Nanobody variants against a gammaproteobacterial magnesium transporter

The nanobody covers one face of a helix on this magnesium transporter, along with the neighboring strands and the end of the chain. The surface mixes hydrophobic side chains with glutamates.

Target sequence: MIYLIFTPEGFAEAQADILEDKAALWINNNLLSPEQLASLSAHDINVSFLPNLIDARDEKAIIAALEYVETQSPKEEILVEYP

Starting nanobody: EVQLVESGGGVVQPGGSLRLSCAASGFTSGIYLMYWYRQAAGIERELIASIGSSGATYYVDSVKGRFTISRDNSENTMYLQMNSLRAEDTGLYYCARKEYTRSPSFGGLATSIEYWGQGTLVTVSS

Predicted structure:
């Protein structure tokens, strides 16, 4: 299970489920603080960073990011933030 | 009902070209990704190219510059133009489609259904 998240609000909404599922997380590079990243690492959550910052208001950019993550993890189910 | 139909496979010499087609029918969803996969004998299927509903494209390094994925704007048909073909391109080529639906628990999208075609054979032989 992979979570693809672009905004602080999206992370806050999904955080409990990410931890419960022991999911992998793909995010914008600037999304989470070092403290938040350390907390995720302490729970063995694998965090990966998108190559470009994604504006959650840009549907084309969201779909492109989803496509990229699919190519990196082709066998995993992906839940993507889609406001 | 819901179908993906590949065509355009065949036998070609090294350095030759082929154009594969994937006709998608019975689909109505707004968010989806279309893929070309290939499978050589004794090897797991590998993703080679993709195109999203937005038109964004992706290629693996081994085909980049030689293959071009595209689609017909009005017909739900995806194409793979394959140039400068090599023996290692030999395999069964599959069209696949992943559809995304609204996730009620997260306010996002989740993969709901994955569809596959039957495959079209490409043989590159001297």
């Amino acid at each position: 299970m992979i979570y693809l998240i672009f905004t602080p609000e999206g992370f806050a909404e999904a955080q409990a489920d990410i931890l419960e599922d022991k999911a992998a997380l793909w995010i914008n590079n600037n999304l989470l603080s070092p403290e938040q990243l350390a907390s995720l690492s302490a729970h063995d959550i694998n965090v990966s960073f998108l190559p470009n910052l994604i504006d959650a208001r840009d549907e084309k950019a969201i779909i492109a990011a989803l496509e990229y993550v699919e190519t990196q993890s082709p066998k995993e189910e992906i839940l993507v933030e889609y406001p | 009902e819901v179908q993906l139909v590949e065509s355009g496979g065949g036998v070609v010499q090294p350095g030759g070209s082929l154009r594969l087609s994937c006709a998608a029918s019975g689909f109505t969803s707004g968010i989806y990704l279309m893929y070309w996969y290939r499978q050589a004998a004794g090897i797991e299927r590998e993703l080679i190219a993709s195109i999203g509903s937005s038109g964004a494209t992706y290629y693996v390094d081994s085909v980049k510059g030689r293959f071009t994925i595209s689609r017909d704007n009005s017909e739900n048909t995806m194409y793979l133009q394959m140039n400068s073909l090599r023996a290692e391109d030999t395999g069964l080529y599959y069209c696949a489609r992943k559809e995304y639906t609204r996730s009620p628990s997260f306010g996002g999208l989740a993969t709901s259904i994955e569809y596959w075609g039957q495959g079209t054979l490409v043989t590159v032989s001297s």

All structures and binding outcomes here are computed, not measured. Numbering runs sequentially along each chain and follows no antibody scheme. Each design is made from the reference, the best design so far, which is initially the starting nanobody. Swaps always refer to the binder.

S54G+Y100G changes CDR2 Ser54, which grazes target Ile63, and CDR3 Tyr100, which rests on target Leu66 and hydrogen-bonds to Glu70. The prediction flags this design as probably looser than the reference. No reliable pose emerges, and the loss of the tyrosine's ring and hydroxyl is a plausible cause.

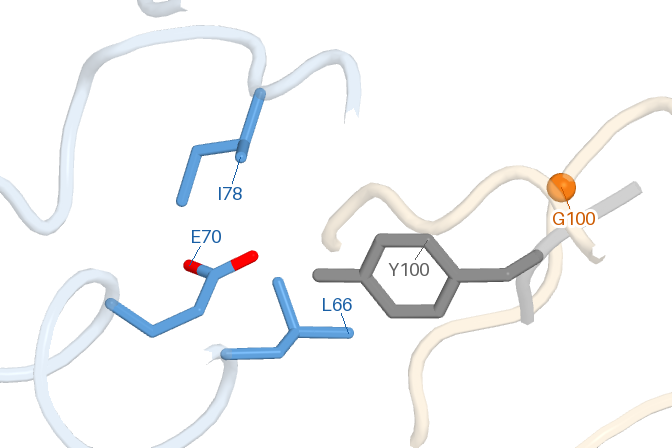
Y100G laid onto the reference pose near target Leu66, Glu70 and Ile78, with the old side chain gray, the new one orange and target residues blue. Here and below, any dashes link polar atoms that lie close in one sampled model; the discussion ignores those that don't recur across predictions.

L33P+Y100G pairs the same tyrosine swap with a change at CDR1 Leu33, which lies against target Leu66, Glu67 and Glu70. The computed effect on binding is unfavorable. The complex again cannot be placed with confidence. Proline may distort the backbone, but the missing tyrosine could be explanation enough.

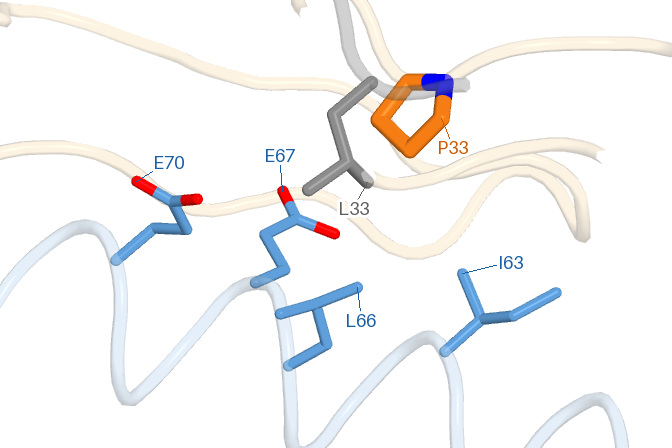
L33P laid onto the reference pose, with target Ile63, Leu66, Glu67 and Glu70.

Y35H+S103M alters two light contacts, from Tyr35 to target Glu70 and from Ser103 to target Leu79. Binding is expected to stay level with the reference, so neither swap is kept. His35 remains marginal, and Met103 packs against target Leu79. Binder Lys98 loses its hydrogen bond to the backbone of target Pro74, perhaps offsetting that gain.

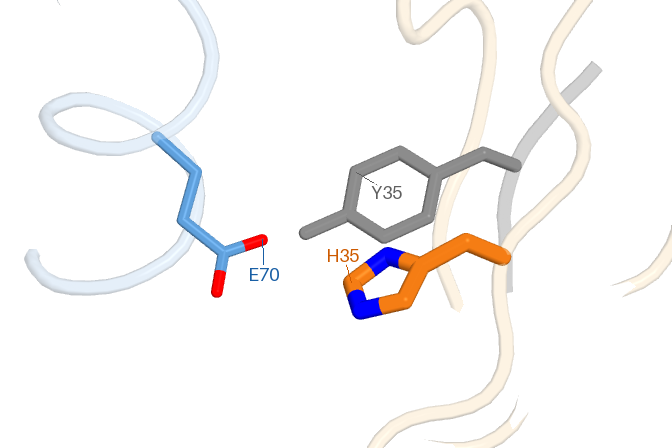
Y35H beside target Glu70.

S53L+T111S replaces CDR2 Ser53, which brushes target Ile63, and CDR3 Thr111, which only skims target Glu70, Glu77 and Ile78. This design is modelled as probably tighter and becomes the reference. Leu53 packs against target Ile63, and the binder backbone at 53 and 54 hydrogen-bonds to target Glu67. Ser111 bonds to the backbone of target Ile78, which binder Tyr100 now also touches. Better hydrophobic cover on the helix, closer strand pairing or both may be responsible.

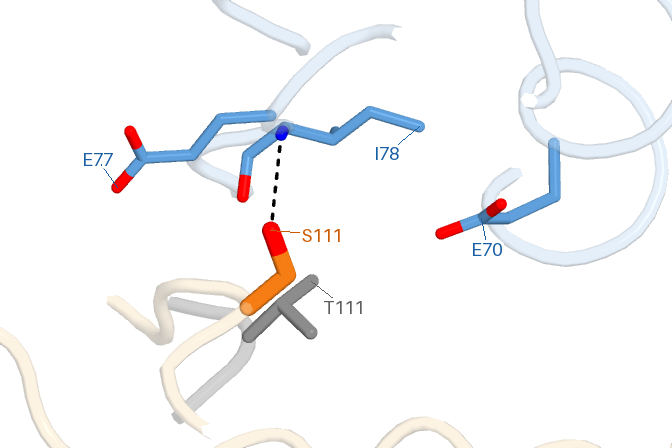
T111S with target Glu70, Glu77 and Ile78.

I31Y+L53K changes CDR1 Ile31, which contacts target Ile63 and Tyr82, and Leu53, which engages target Ile63 and Glu67. The predicted effect on binding is unfavorable. Tyr31 stays on target Tyr82 and hydrogen-bonds to Glu59, but Lys53 finds no lasting partner. Both positions leave target Ile63, suggesting that this spot prefers nonpolar neighbors despite the acids around it.

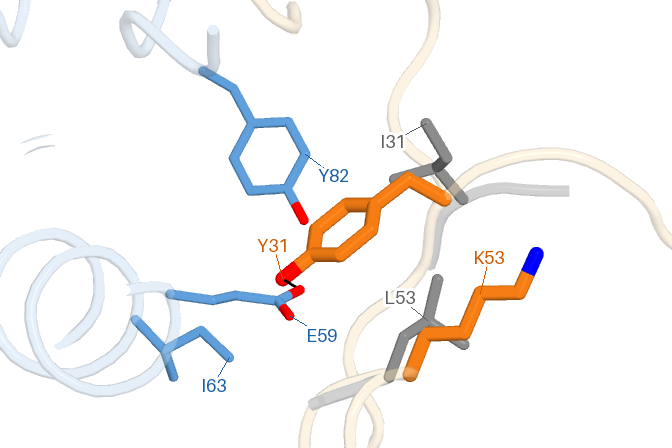
I31Y+L53K with target Glu59, Ile63 and Tyr82, the old binder laid onto the new pose.

S54G+Y100R replaces Ser54, now hydrogen-bonded to target Glu67, and Tyr100, which contacts target Leu66, Ile78 and Glu70. Binding is expected to fall far below that of the reference. There is no dependable pose to inspect. Arginine could in principle pair with the glutamate, but it probably fits poorly between the two hydrophobic residues.

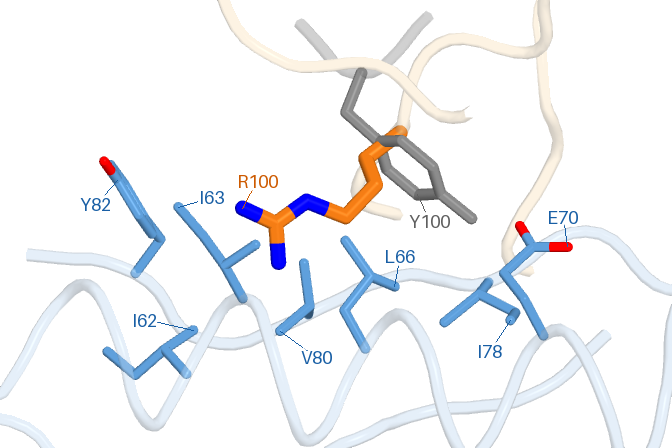
Y100R laid onto the reference pose, with target Leu66, Glu70 and Ile78 among the surrounding residues.

L33F+S54L changes Leu33, here against target Glu67 and Glu70, and Ser54, a hydrogen-bond partner of that same Glu67. The design comes out as probably tighter in the prediction, and both swaps carry forward. Phe33 also reaches target Leu66, Leu54 covers target Ile63 and Ala64, and binder Ala56 settles against target Glu67. The added nonpolar contact along the helix seems to outweigh the serine's bonds.

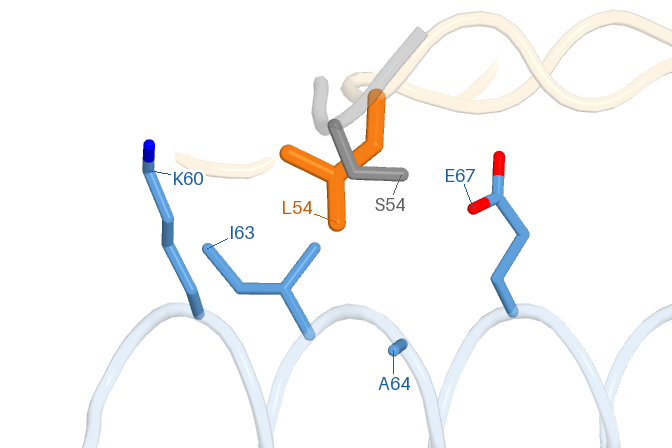
S54L with target Lys60, Ile63, Ala64 and Glu67.

L109F+S111A alters two CDR3 residues that pair with a target strand. Leu109 shares a backbone hydrogen bond with target Val80 and packs against Val80 and Tyr82, while Ser111 bonds to target Ile78. The modelled effect on binding is unfavorable. Phe109 keeps the backbone bond but no longer packs against the valine, and Ala111 loses the bonds to the isoleucine. Either change could loosen the pairing.

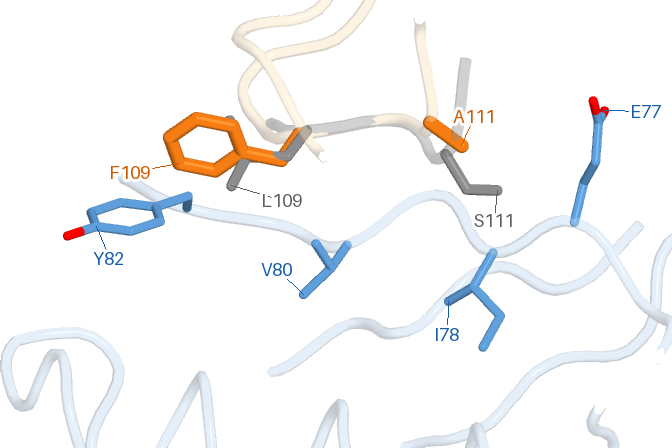
L109F+S111A with target Glu77, Ile78, Val80 and Tyr82.

L54F+S111W enlarges Leu54, which sits on target Ile63 and Ala64, and Ser111, the partner of target Ile78. Binding is expected to decrease. Phe54 lies against target Lys60 and Ile63, and Trp111 trades the strand hydrogen bonds for contact with target Leu79. New contacts appear elsewhere, including a salt bridge from binder Glu44 to target Lys75, but others with target Glu67 and Glu70 vanish. The bulky rings may shift the binder on the helix.

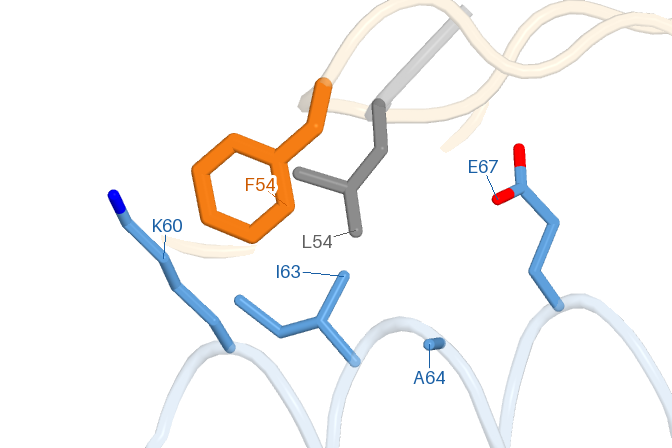
L54F with target Lys60, Ile63, Ala64 and Glu67.

F33H+Y100M replaces Phe33, which spans target Leu66, Glu67 and Glu70, and Tyr100, which links target Leu66 and Glu70 to Ile78. The prediction marks it as probably looser than the reference. His33 loses target Leu66, while Met100 keeps only that contact. Methionine is hydrophobic but has no hydroxyl for the glutamate and no flat ring, which may account for part of the decline.

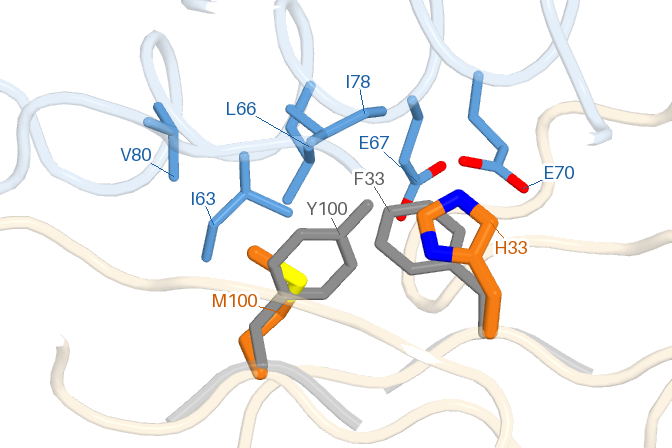
F33H+Y100M with target Ile63, Leu66, Glu67, Glu70, Ile78 and Val80.

A56G+P104S changes CDR2 Ala56, which leans on target Glu67, and CDR3 Pro104, which has no stable contact with the target. The computed effect on binding is unfavorable. Gly56 makes a backbone hydrogen bond to the glutamate, and Ser104 remains unengaged. The contacts do not clearly explain the result, though both swaps could make the loops more flexible.

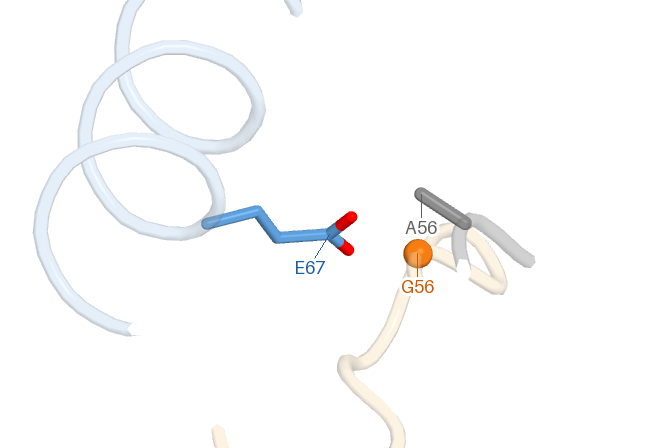
A56G beside target Glu67.

G108W+L109V replaces Gly108, lightly touching target Val80, Glu81 and Tyr82, and Leu109, packed against that valine and tyrosine. Binding is expected to weaken. Trp108 spreads over a broad patch that includes target Ile5, Glu13 and Leu79. However, binder Phe106 loses target Ile5, binder Gly107 loses its bond to target Glu13, and Val109 stops packing against target Val80. The tryptophan appears to gain its contacts at its neighbors' expense.

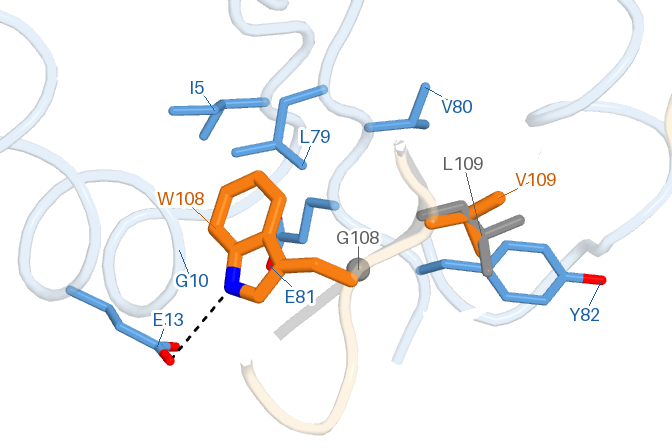
G108W+L109V with target Ile5, Gly10, Glu13 and Leu79 through Tyr82.

G52S+L54G changes Gly52, just within reach of target Glu67, and Leu54, which covers target Ile63 and Ala64. The design is modelled as probably looser. Ser52 hydrogen-bonds to the glutamate, but binder Leu53 loses its backbone bond to it, and Gly54 leaves the hydrophobic patch bare. The new polar contact apparently cannot repay these losses.

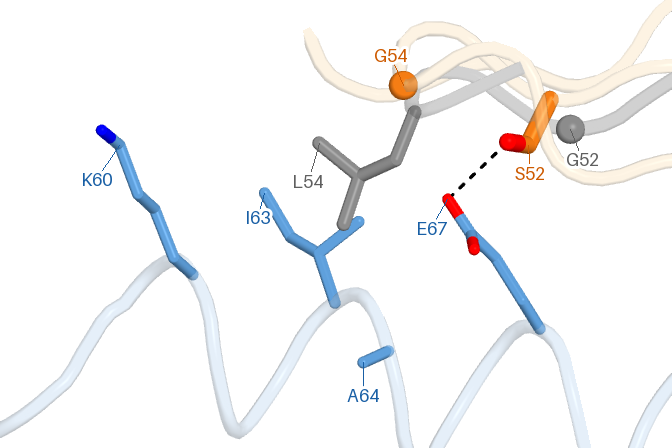
G52S+L54G with target Lys60, Ile63, Ala64 and Glu67.

F33L+Y35G restores leucine in place of Phe33, which contacts target Leu66, Glu67 and Glu70, and removes the side chain of Tyr35, now hydrogen-bonded to target Glu70. The predicted effect on binding is favorable, and this design becomes the reference. Leu33 touches only target Glu70, Gly35 makes no lasting contact, and binder Phe106 gains target Tyr3. The contacts do not readily explain the improvement, although removing two rings may give CDR3 room to settle.

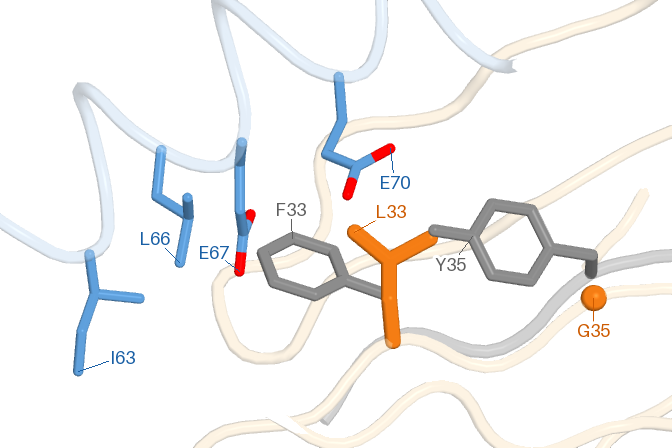
F33L+Y35G with target Ile63, Leu66, Glu67 and Glu70.

G52K+G108V adds side chains at Gly52, close to target Glu67, and Gly108, close to target Val80, Glu81 and Tyr82. Binding is expected to drop sharply. No trustworthy pose results, so the cause is uncertain, but either glycine may permit a close approach or a loop shape that a side chain prevents.

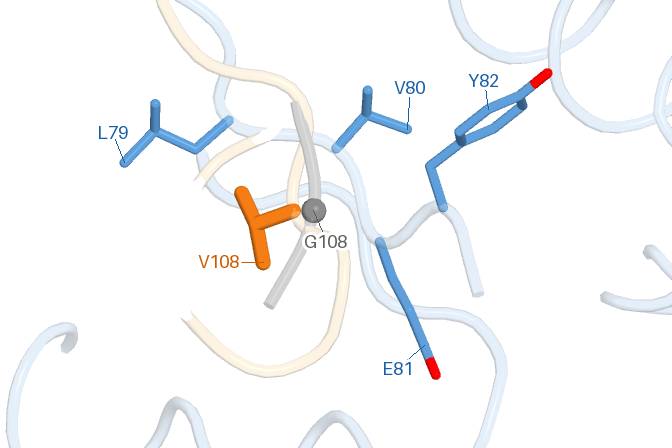
G108V laid onto the reference pose, with target Leu79, Val80, Glu81 and Tyr82.

G52F+S103R changes Gly52, at the edge of target Glu67, and Ser103, which grazes target Leu79. The prediction flags it as probably looser than the reference. Phe52 packs against target Ile63, Leu66 and Glu67, and Arg103 forms a salt bridge with target Glu77. As in the Ser52 design, binder Leu53 loses its backbone bond to target Glu67, suggesting that a side chain at 52 disturbs how CDR2 sits.

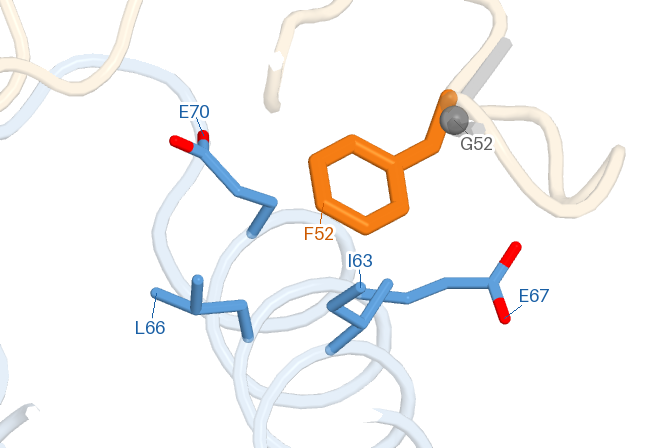
G52F with target Ile63, Leu66, Glu67 and Glu70.

The best design overall is the one produced by F33L+Y35G. It differs from the start by Y35G+S53L+S54L+T111S, ranks far above it in predicted binding and has a confidently modelled interface.

Final nanobody: EVQLVESGGGVVQPGGSLRLSCAASGFTSGIYLMGWYRQAAGIERELIASIGLLGATYYVDSVKGRFTISRDNSENTMYLQMNSLRAEDTGLYYCARKEYTRSPSFGGLASSIEYWGQGTLVTVSS

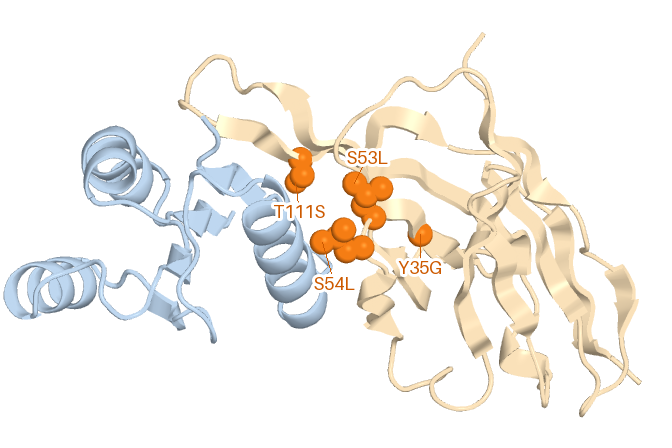
The final complex, with the target pale blue, the binder pale orange and side chains that differ from the start as orange spheres.

On the target helix, the predictions favor aliphatic side chains around Ile63 and Ala64, supplied by binder Ile31 and Leu54 with Leu53 alongside. The binder backbone at 53, 54 and 56 hydrogen-bonds to target Glu67. Target Glu70 takes a salt bridge from binder Lys98 and a hydrogen bond from binder Tyr100, whose ring spans target Leu66 and Ile78. Leucine at binder position 33 with glycine at 35 is preferred to two aromatics.

On the strands, the predictions favor a CDR3 that pairs backbone to backbone, with Leu109 on target Val80 and a small, polar Ser111 on target Ile78. The ring of binder Phe106 covers the patch around target Tyr3, Ile5 and Leu79.

The predictions disfavor designs that replace binder Tyr100 or Leu109, add side chains at Gly52 or Gly108, or put lysine at 53 or glycine at 54. Because the swaps come in pairs, these single-position preferences are inferences. Across the series, extra bulk or charge tends not to help predicted binding when it costs existing backbone hydrogen bonds.